The starting design was a nanobody directed at a DUF2188 domain-containing protein from Luteibacter anthropi, and it was modelled lying across the target's β-strands.

Target sequence: MSPIFIFYPEINGRSWRVLVSGGKKTEFAKEGQAVAFAMSSAETLKRRGRAVKVFKESLAGHWVQLPIPVSSTQLPLGG

Starting nanobody: DVQLVESGGGLVQPGGSLRLSCAASESIAGINILAWYRQGPGEQRELVAVIYSGGETWYADSVKGRFTISRDNAKNMVYLLMSNLRPEDTAVYYCNRSSTSPWGQGTQVTVSS

Computed backbone of the complex, before any changes:
């Protein structure tokens, strides 16, 4: 499973950070930007055949799994 | 809030091994993600290893193949077995849920020739 982690801003910073499986870490000014990047990255990994989960930190002190939107472009299988 | 106390750090030569322990003040069975983080000198704290409630694991590329995270829900323990240690693994290691949860004191690992 290829996780994507969205980190809440640190006390001395204002940036949301996204860590995509494979070690890449990208910073964003706003939560919505971080979530959008995480979902775009998740779609890329899913297209490569990877099982993907997206996790985001909450102020409650734990990780919350975010649902990944279903693609409407899937082709039906013959049958 | 669960309290997590790290231990098992020390001074070790390159190529050596250490096992870190994390003792929880209450049940960890319902915690979906437990993790080890580390912070090296002058560096930001980074996520090192994750263990999910179902037992699946994840590792940062820098430690993959050398570190093993495990959890023992019956004993309320999380472990990090570190092998083939390198000088760049020198850091204070922390056990935590997420970075929005209070940090413990950590345990120092120093890898020096």
């Amino acid at each position: 499973m290829s996780p994507i982690f969205i980190f809440y801003p640190e006390i001395n910073g204002r940036s949301w950070r996204v860590l995509v499986s494979g070690g890449k870490k990208t910073e964003f000014a706003k939560e919505g930007q971080a979530v959008a990047f995480a979902m775009s990255s998740a779609e890329t990994l899913k297209r490569r055949g990877r099982a993907v989960k997206v996790f985001k930190e909450s102020l409650a002190g734990h990780w919350v799994q975010l649902p990944i939107p279903v693609s409407s472009t899937q082709l039906p299988l013959g049958g | 809030d669960v309290q997590l106390v790290e231990s098992g750090g020390g001074l070790v030569q390159p190529g050596g091994s250490l096992r870190l322990s994390c003792a929880a003040s209450e049940s960890i069975a319902g915690i979906n993600i437990l993790a080890w983080y580390r912070q090296g000198p002058g560096e930001q704290r980074e996520l090192v290893a994750v263990i999910y409630s179902g037992g699946e694991t994840w590792y940062a590329d820098s430690v993959k193949g050398r570190f093993t995270i495990s959890r023992d829900n019956a004993k309320n323990m999380v472990y990090l077995l570190m092998s083939n240690l390198r000088p760049e693994d020198t850091a204070v290691y922390y056990c935590n849920r997420s970075s929005t949860s209070p940090w413990g004191q950590g345990t120092q690992v120093t890898v020096s020739s």

Residues are numbered sequentially along each chain, not by an antibody scheme. All structures and effects described here were computed, and real binding may differ.

The binder's L47 and V50, with Y52 and W58 of CDR2, covered a hydrophobic patch formed by the target's M1, P3, F5, F7, L19 and F55. From CDR1, I33 lay against the target's F55 and W63. CDR3, from R97 to H-bond donors such as S99 and T100 and on to S101, followed the target's hairpin between E57 and W63, attached largely by hydrogen bonds involving backbone atoms. This design served as the first lead, and each set of mutations was made in the best binder found up to that point.

## Design 1: G55D and S101H

The binder's G55, in CDR2, had no lasting contact with the target, while S101, in CDR3, rested against the target's G61. G55D with S101H was predicted to be an improvement, and this design became the current lead. D55 stayed clear of the target, and H101 kept the contact with G61. Glycine leaves its backbone exposed, which may suit a flat imidazole ring, but the pair did not reveal which mutation mattered.

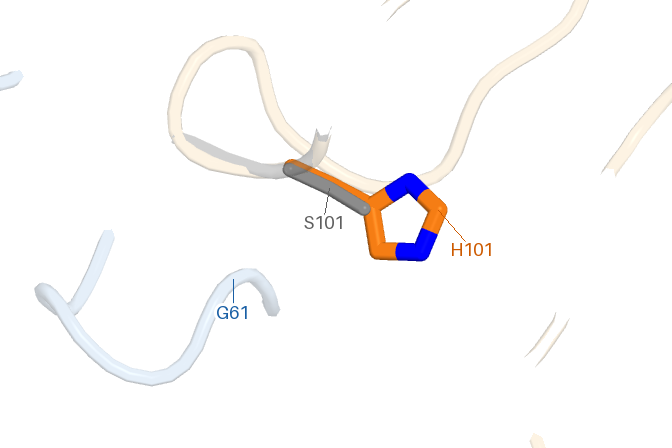
S101H beside the target's G61, with the old side chain in gray, the new one in orange and target residues in blue. Dashes in these pictures mark polar contacts in a single prediction; a bond that most other predictions lack is treated as absent in the text.

## Design 2: N32H and I33L

Both mutations lay in CDR1. In the current lead, N32 only grazed the target's W63, and I33 lay against its F55 and W63. The variant's predicted affinity was far lower than the lead's. H32 and L33 kept the same partners, while the binder's E56 left the target's M1 for a salt bridge with its K53. These changes did not readily explain so large a loss.

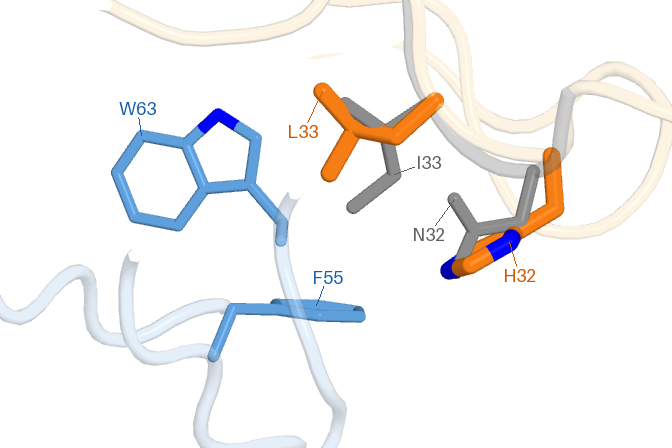
N32H and I33L with the target's F55 and W63.

## Design 3: R97Y

R97, in CDR3, touched the target's H62 and hydrogen-bonded through its backbone to W63. Against the current lead, R97Y was expected to bind far worse. The backbone bond survived, but both Y97 and the neighbouring S98 lost contact with the target's H62. A rigid ring may have fitted less well here than arginine's long, flexible, charged side chain.

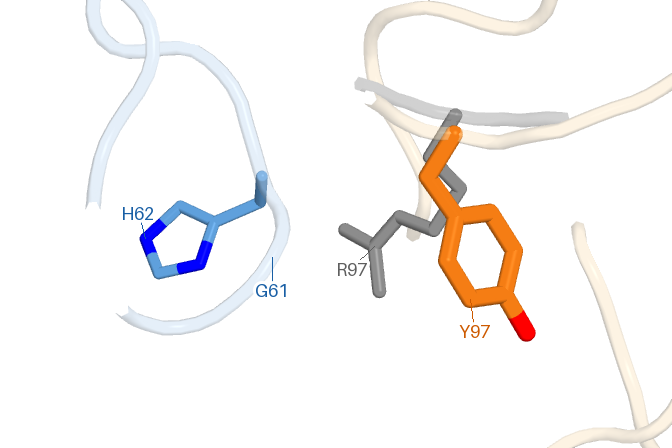
R97Y with the target's G61 and H62.

## Design 4: S99R and T100P

The binder's S99 hydrogen-bonded to the target's E57 through both backbone and side chain. T100 touched the target's Y8 and S58 and bonded to the S58 backbone. The computed ranking placed S99R with T100P far below the current lead. No reliable binding arrangement emerged. Arginine adds bulk, and proline removes both a hydroxyl and a backbone NH, so either could have disrupted CDR3.

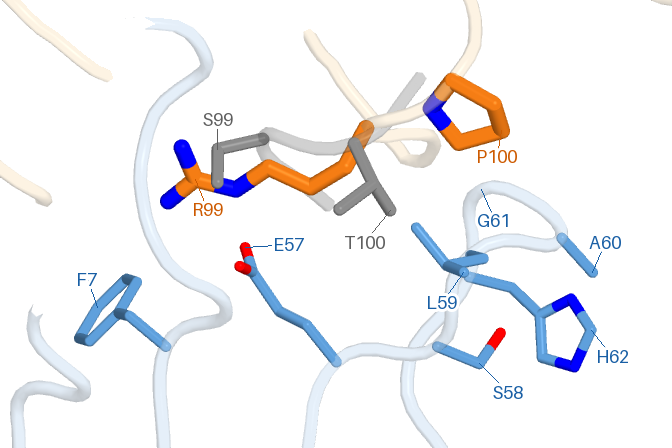
S99R and T100P, laid onto the earlier design's pose, with target residues including F7, E57 and S58.

## Design 5: N32F and W58V

The binder's N32 brushed the target's W63, and W58 spread across its P3, F5 and L19. N32F with W58V was likely a major setback. F32 reached the target's F55 and W63, but V58 retained only P3, and the nanobody shifted, parting its I33 from F55 and its L47 from F5. Valine probably could not replace the broad indole surface, although the added phenylalanine may also have displaced the binder.

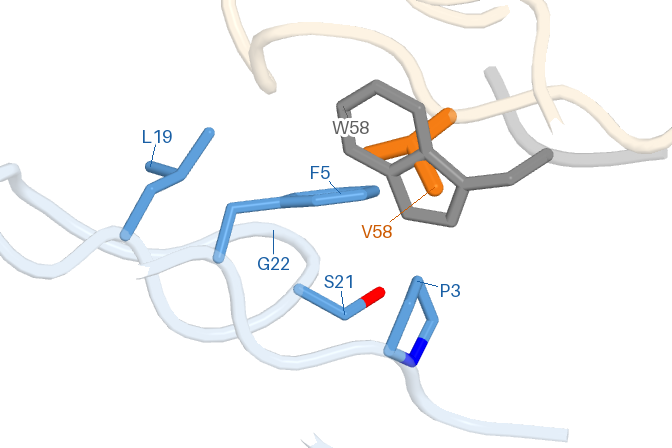
W58V with the target's P3, F5 and L19.

## Design 6: R97I

Here a branched hydrophobic residue replaced the arginine that lay against the target's H62 and bonded to W63. Modelled affinity for R97I was far lower than for the current lead. I97 preserved both interactions, and new polar contacts appeared elsewhere, so the contacts did not account for the result. With tyrosine also disfavoured, arginine's charge or flexibility may have mattered.

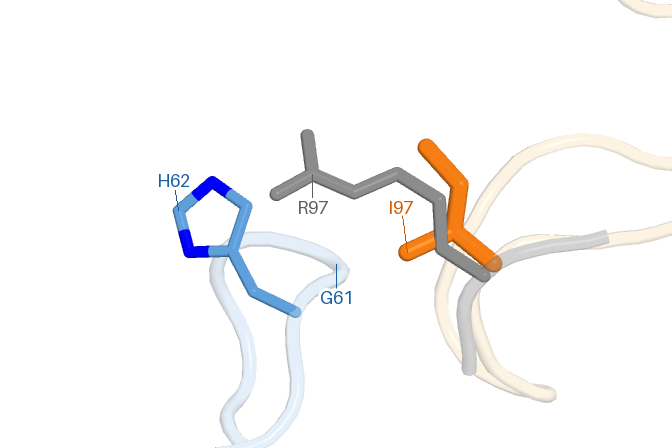
R97I with the target's G61 and H62.

## Design 7: W58S and S99K

These mutations replaced the binder's tryptophan over the target's P3, F5 and L19 and its serine bonded to E57. Relative to the current lead, the pair was predicted to bind much more weakly. The model could not place the nanobody with confidence. Lysine might have paired with the target's E57, but a large hydrophobic surface and a compact hydroxyl had been removed together, and their effects could not be separated.

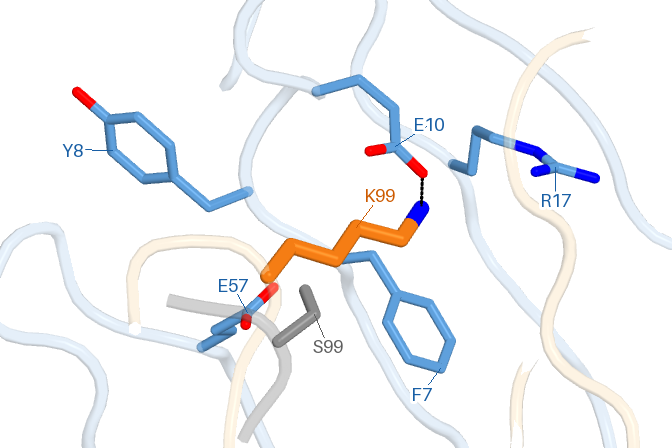
S99K with target residues including F7, E10 and E57.

## Design 8: S99Y and T100Q

The binder's S99 and T100, hydrogen-bonded to the target's E57 and S58 respectively, both gave way to larger polar residues. Prediction put S99Y with T100Q well below the current lead. Again the binding mode was uncertain. Both new side chains can form hydrogen bonds, but their polar groups probably extended too far for a loop lying so close to the target.

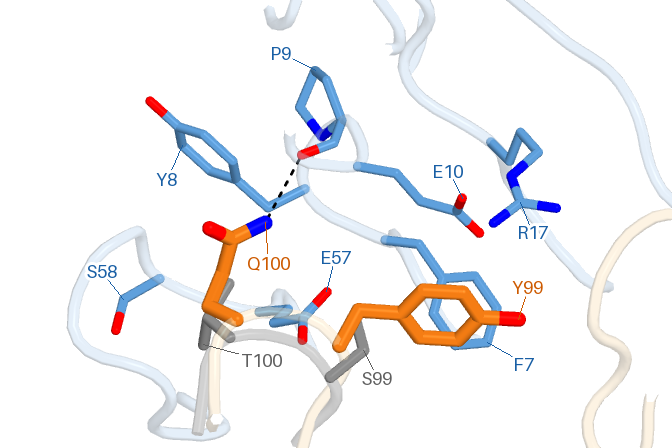
S99Y and T100Q with target residues including F7, Y8, E57 and S58.

## Design 9: S99E

This mutation changed only the serine whose hydroxyl bonded to the target's E57. S99E was predicted to be a severe setback. E99 kept the backbone bond and touched the target's F7, but the side-chain bond disappeared, as did the contact between the binder's L47 and F7. The new carboxylate also lay near the target's E10, suggesting that repulsion compounded the loss of a hydrogen-bond donor.

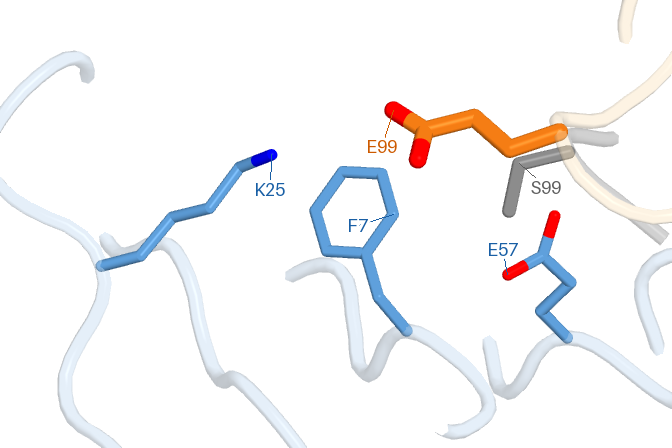
S99E with the target's F7, K25 and E57.

## Design 10: H101A

The histidine acquired in design 1 lay against the target's G61. For H101A, the expected affinity was far lower than the current lead's. A101 still touched G61, while the binder's E56 moved from the target's M1 to its K53. A methyl group presumably covered less of the exposed backbone than the ring had, which supported a role for histidine in the earlier gain.

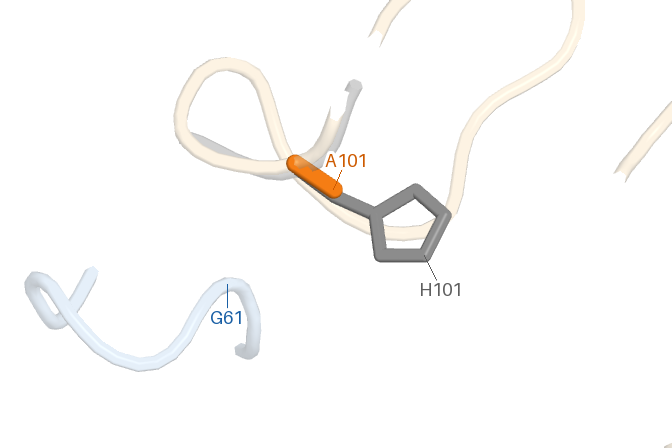
H101A with the target's G61.

## Design 11: Y52A and S99N

The binder's Y52 contacted the target's M1 and F55, and S99 bonded to its E57. Compared with the current lead, Y52A with S99N was modelled to bind worse. A52 lost F55 and scarcely reached M1, and N99 kept only the backbone bond to E57. Lost aromatic packing and the missing hydroxyl were both plausible costs, perhaps softened by new contacts from the binder's T100 to the target's E57 and L59.

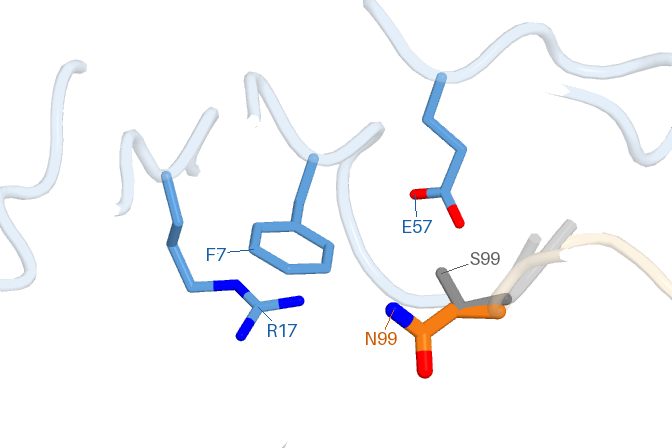
S99N with the target's F7, R17 and E57.

## Design 12: T100I

T100 sat against the target's Y8 and S58, hydrogen-bonded to the backbone of the latter. T100I fell far below the current lead in the predicted ranking. I100 touched the target's Y8, L59 and G61 but no longer bonded to S58, and the binder's L47, W58 and S98 also lost interactions. Added hydrophobic contact apparently did not compensate for the hydroxyl.

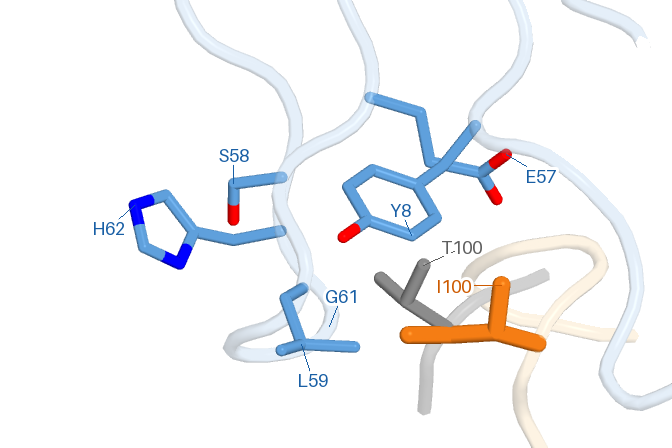
T100I with target residues including Y8, S58, L59 and G61.

## Design 13: S98T

The binder's S98 nestled among the target's E57, H62 and W63 and bonded to the backbone of G61 and H62. S98T was likely a large step backward. T98 lost the bond to H62, and the binder's H101 came away from the target's G61. The extra methyl group probably crowded a site with little room to spare.

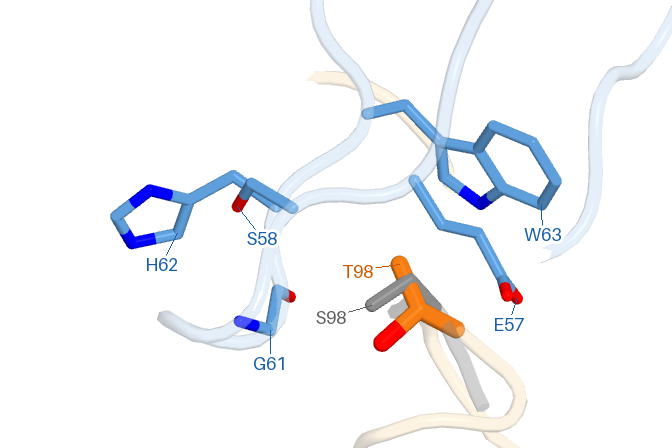
S98T with the target's E57, S58, G61, H62 and W63.

## Design 14: H101N

An amide replaced the imidazole that rested on the target's G61. The computed affinity of H101N was lower than the current lead's, though the drop was smaller than with alanine. N101 maintained the contact and added a hydrogen bond to the G61 backbone. A planar, polar group thus seemed a partial substitute for the larger ring.

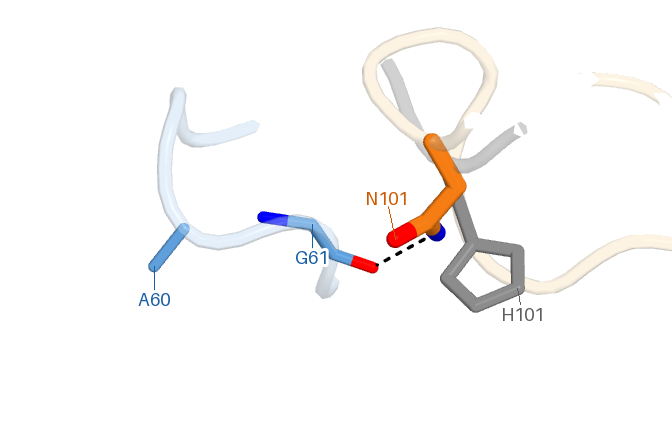
H101N with the target's A60 and G61.

## Design 15: S99D

This mutation put a short acidic side chain where serine had bonded to the target's E57. Versus the current lead, S99D was expected to bind far worse. No dependable model of the complex resulted. As with glutamate, a carboxylate could not donate the hydrogen bond and was probably repelled by the target's nearby acidic residues.

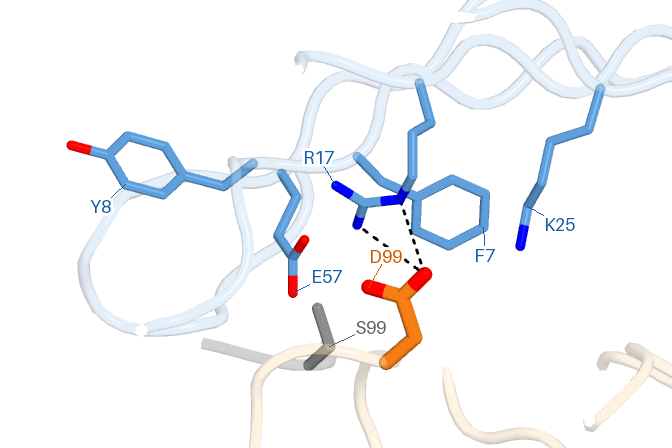
S99D with target residues including F7, R17, K25 and E57.

## Design 16: I33L

The binder's I33, lying against the target's F55 and W63, was now changed alone. The prediction placed I33L about level with the current lead, and it was not carried forward. L33 met the same aromatic rings, which apparently accepted either aliphatic shape. The loss in design 2 therefore pointed to N32H, alone or in combination with leucine.

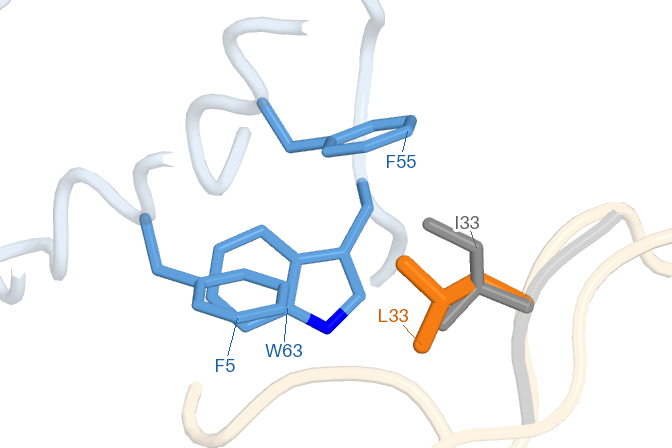
I33L with the target's F5, F55 and W63.

## Design 17: T100V

Valine has nearly the shape of the threonine that touched the target's Y8 and bonded to S58, but has a methyl in place of the hydroxyl. T100V was predicted to be a substantial setback. V100 contacted the target's Y8, E57 and G61 but not S58, and the binder's S98 lost its hold on H62. Together with T100I, this suggested that the hydroxyl helped align CDR3 along the hairpin.

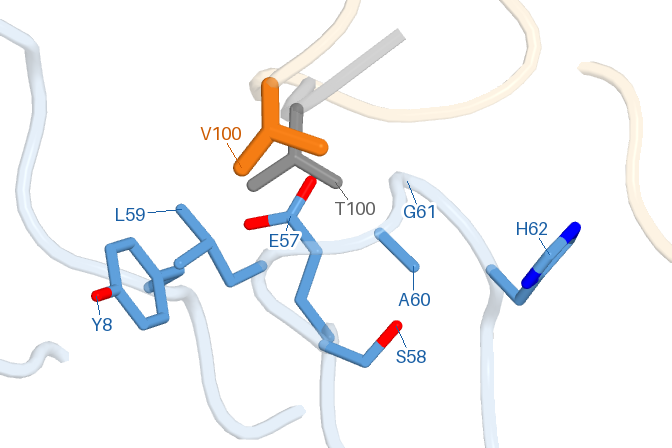
T100V with target residues including Y8, E57, S58 and G61.

## Design 18: S98A and S99T

The binder's S98 bonded to the backbone of the target's G61 and H62, and S99 bonded to its E57. With S98A and S99T, predicted affinity was higher, and this design became the current lead. A98 fitted among the target's E57, G61, H62 and W63, with a backbone-to-backbone bond to G61. T99 kept serine's hydrogen bonds and added packing against the target's F7 and E57. Alanine probably suited the confined site while threonine added surface without giving up the hydroxyl, but neither mutation was tested alone.

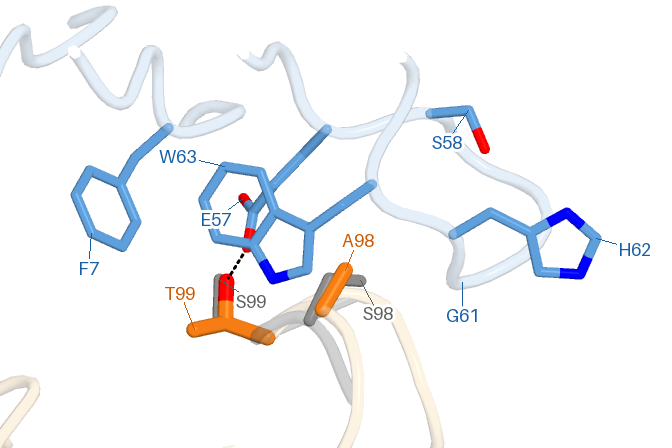
S98A and S99T with target residues including F7, E57, G61, H62 and W63.

## Design 19: Y52F

The binder's Y52 lay against the target's M1 and F55, with no hydrogen bond to the target. Against the current lead, Y52F was predicted to bind better, and it was kept. F52 retained both contacts and also reached the target's P3, although the backbone bond between the binder's A98 and the target's G61 was lost. Removing the hydroxyl probably let the ring settle more comfortably into nonpolar surroundings.

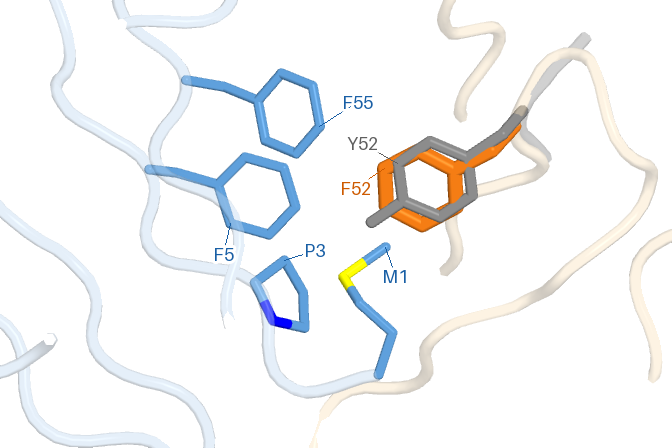
Y52F with the target's M1, P3, F5 and F55.

## What the predictions favoured

The best design carried Y52F, G55D, S98A, S99T and S101H. It was predicted to bind far better than the starting nanobody, through a confidently modelled interface.

Final nanobody: DVQLVESGGGLVQPGGSLRLSCAASESIAGINILAWYRQGPGEQRELVAVIFSGDETWYADSVKGRFTISRDNAKNMVYLLMSNLRPEDTAVYYCNRATTHPWGQGTQVTVSS

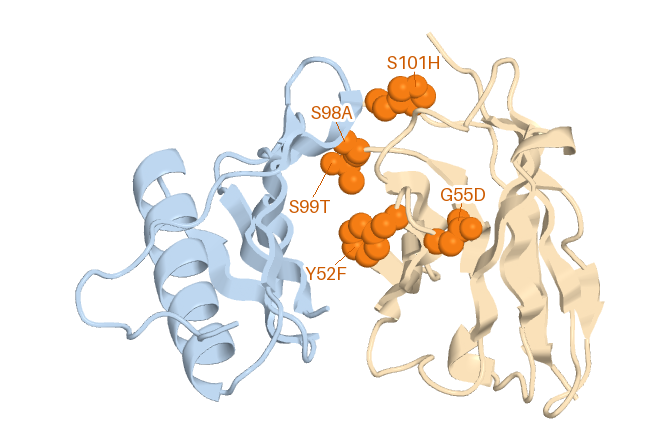
The whole final complex, with the target in pale blue, the binder in pale orange and the side chains that differ from the start as orange spheres.

Over the target's hydrophobic strands, the predictions favoured broad nonpolar cover from the binder: phenylalanine at 52, tryptophan at 58, and isoleucine or leucine at 33, supported by L47 and V50. Designs that shrank 52 or 58, or put a ring at 32, fared worse, although each also carried a second mutation.

Along the target's hairpin, they favoured a closely fitted CDR3: arginine at 97, a very small residue at 98, a compact hydroxyl at 99 for the target's E57, threonine at 100 for its S58 backbone, and histidine at 101 over its G61. The changes to avoid were tyrosine or isoleucine at 97, branching at 98, charge or bulk at 99, loss of the hydroxyl at 100, and a smaller residue in place of histidine at 101.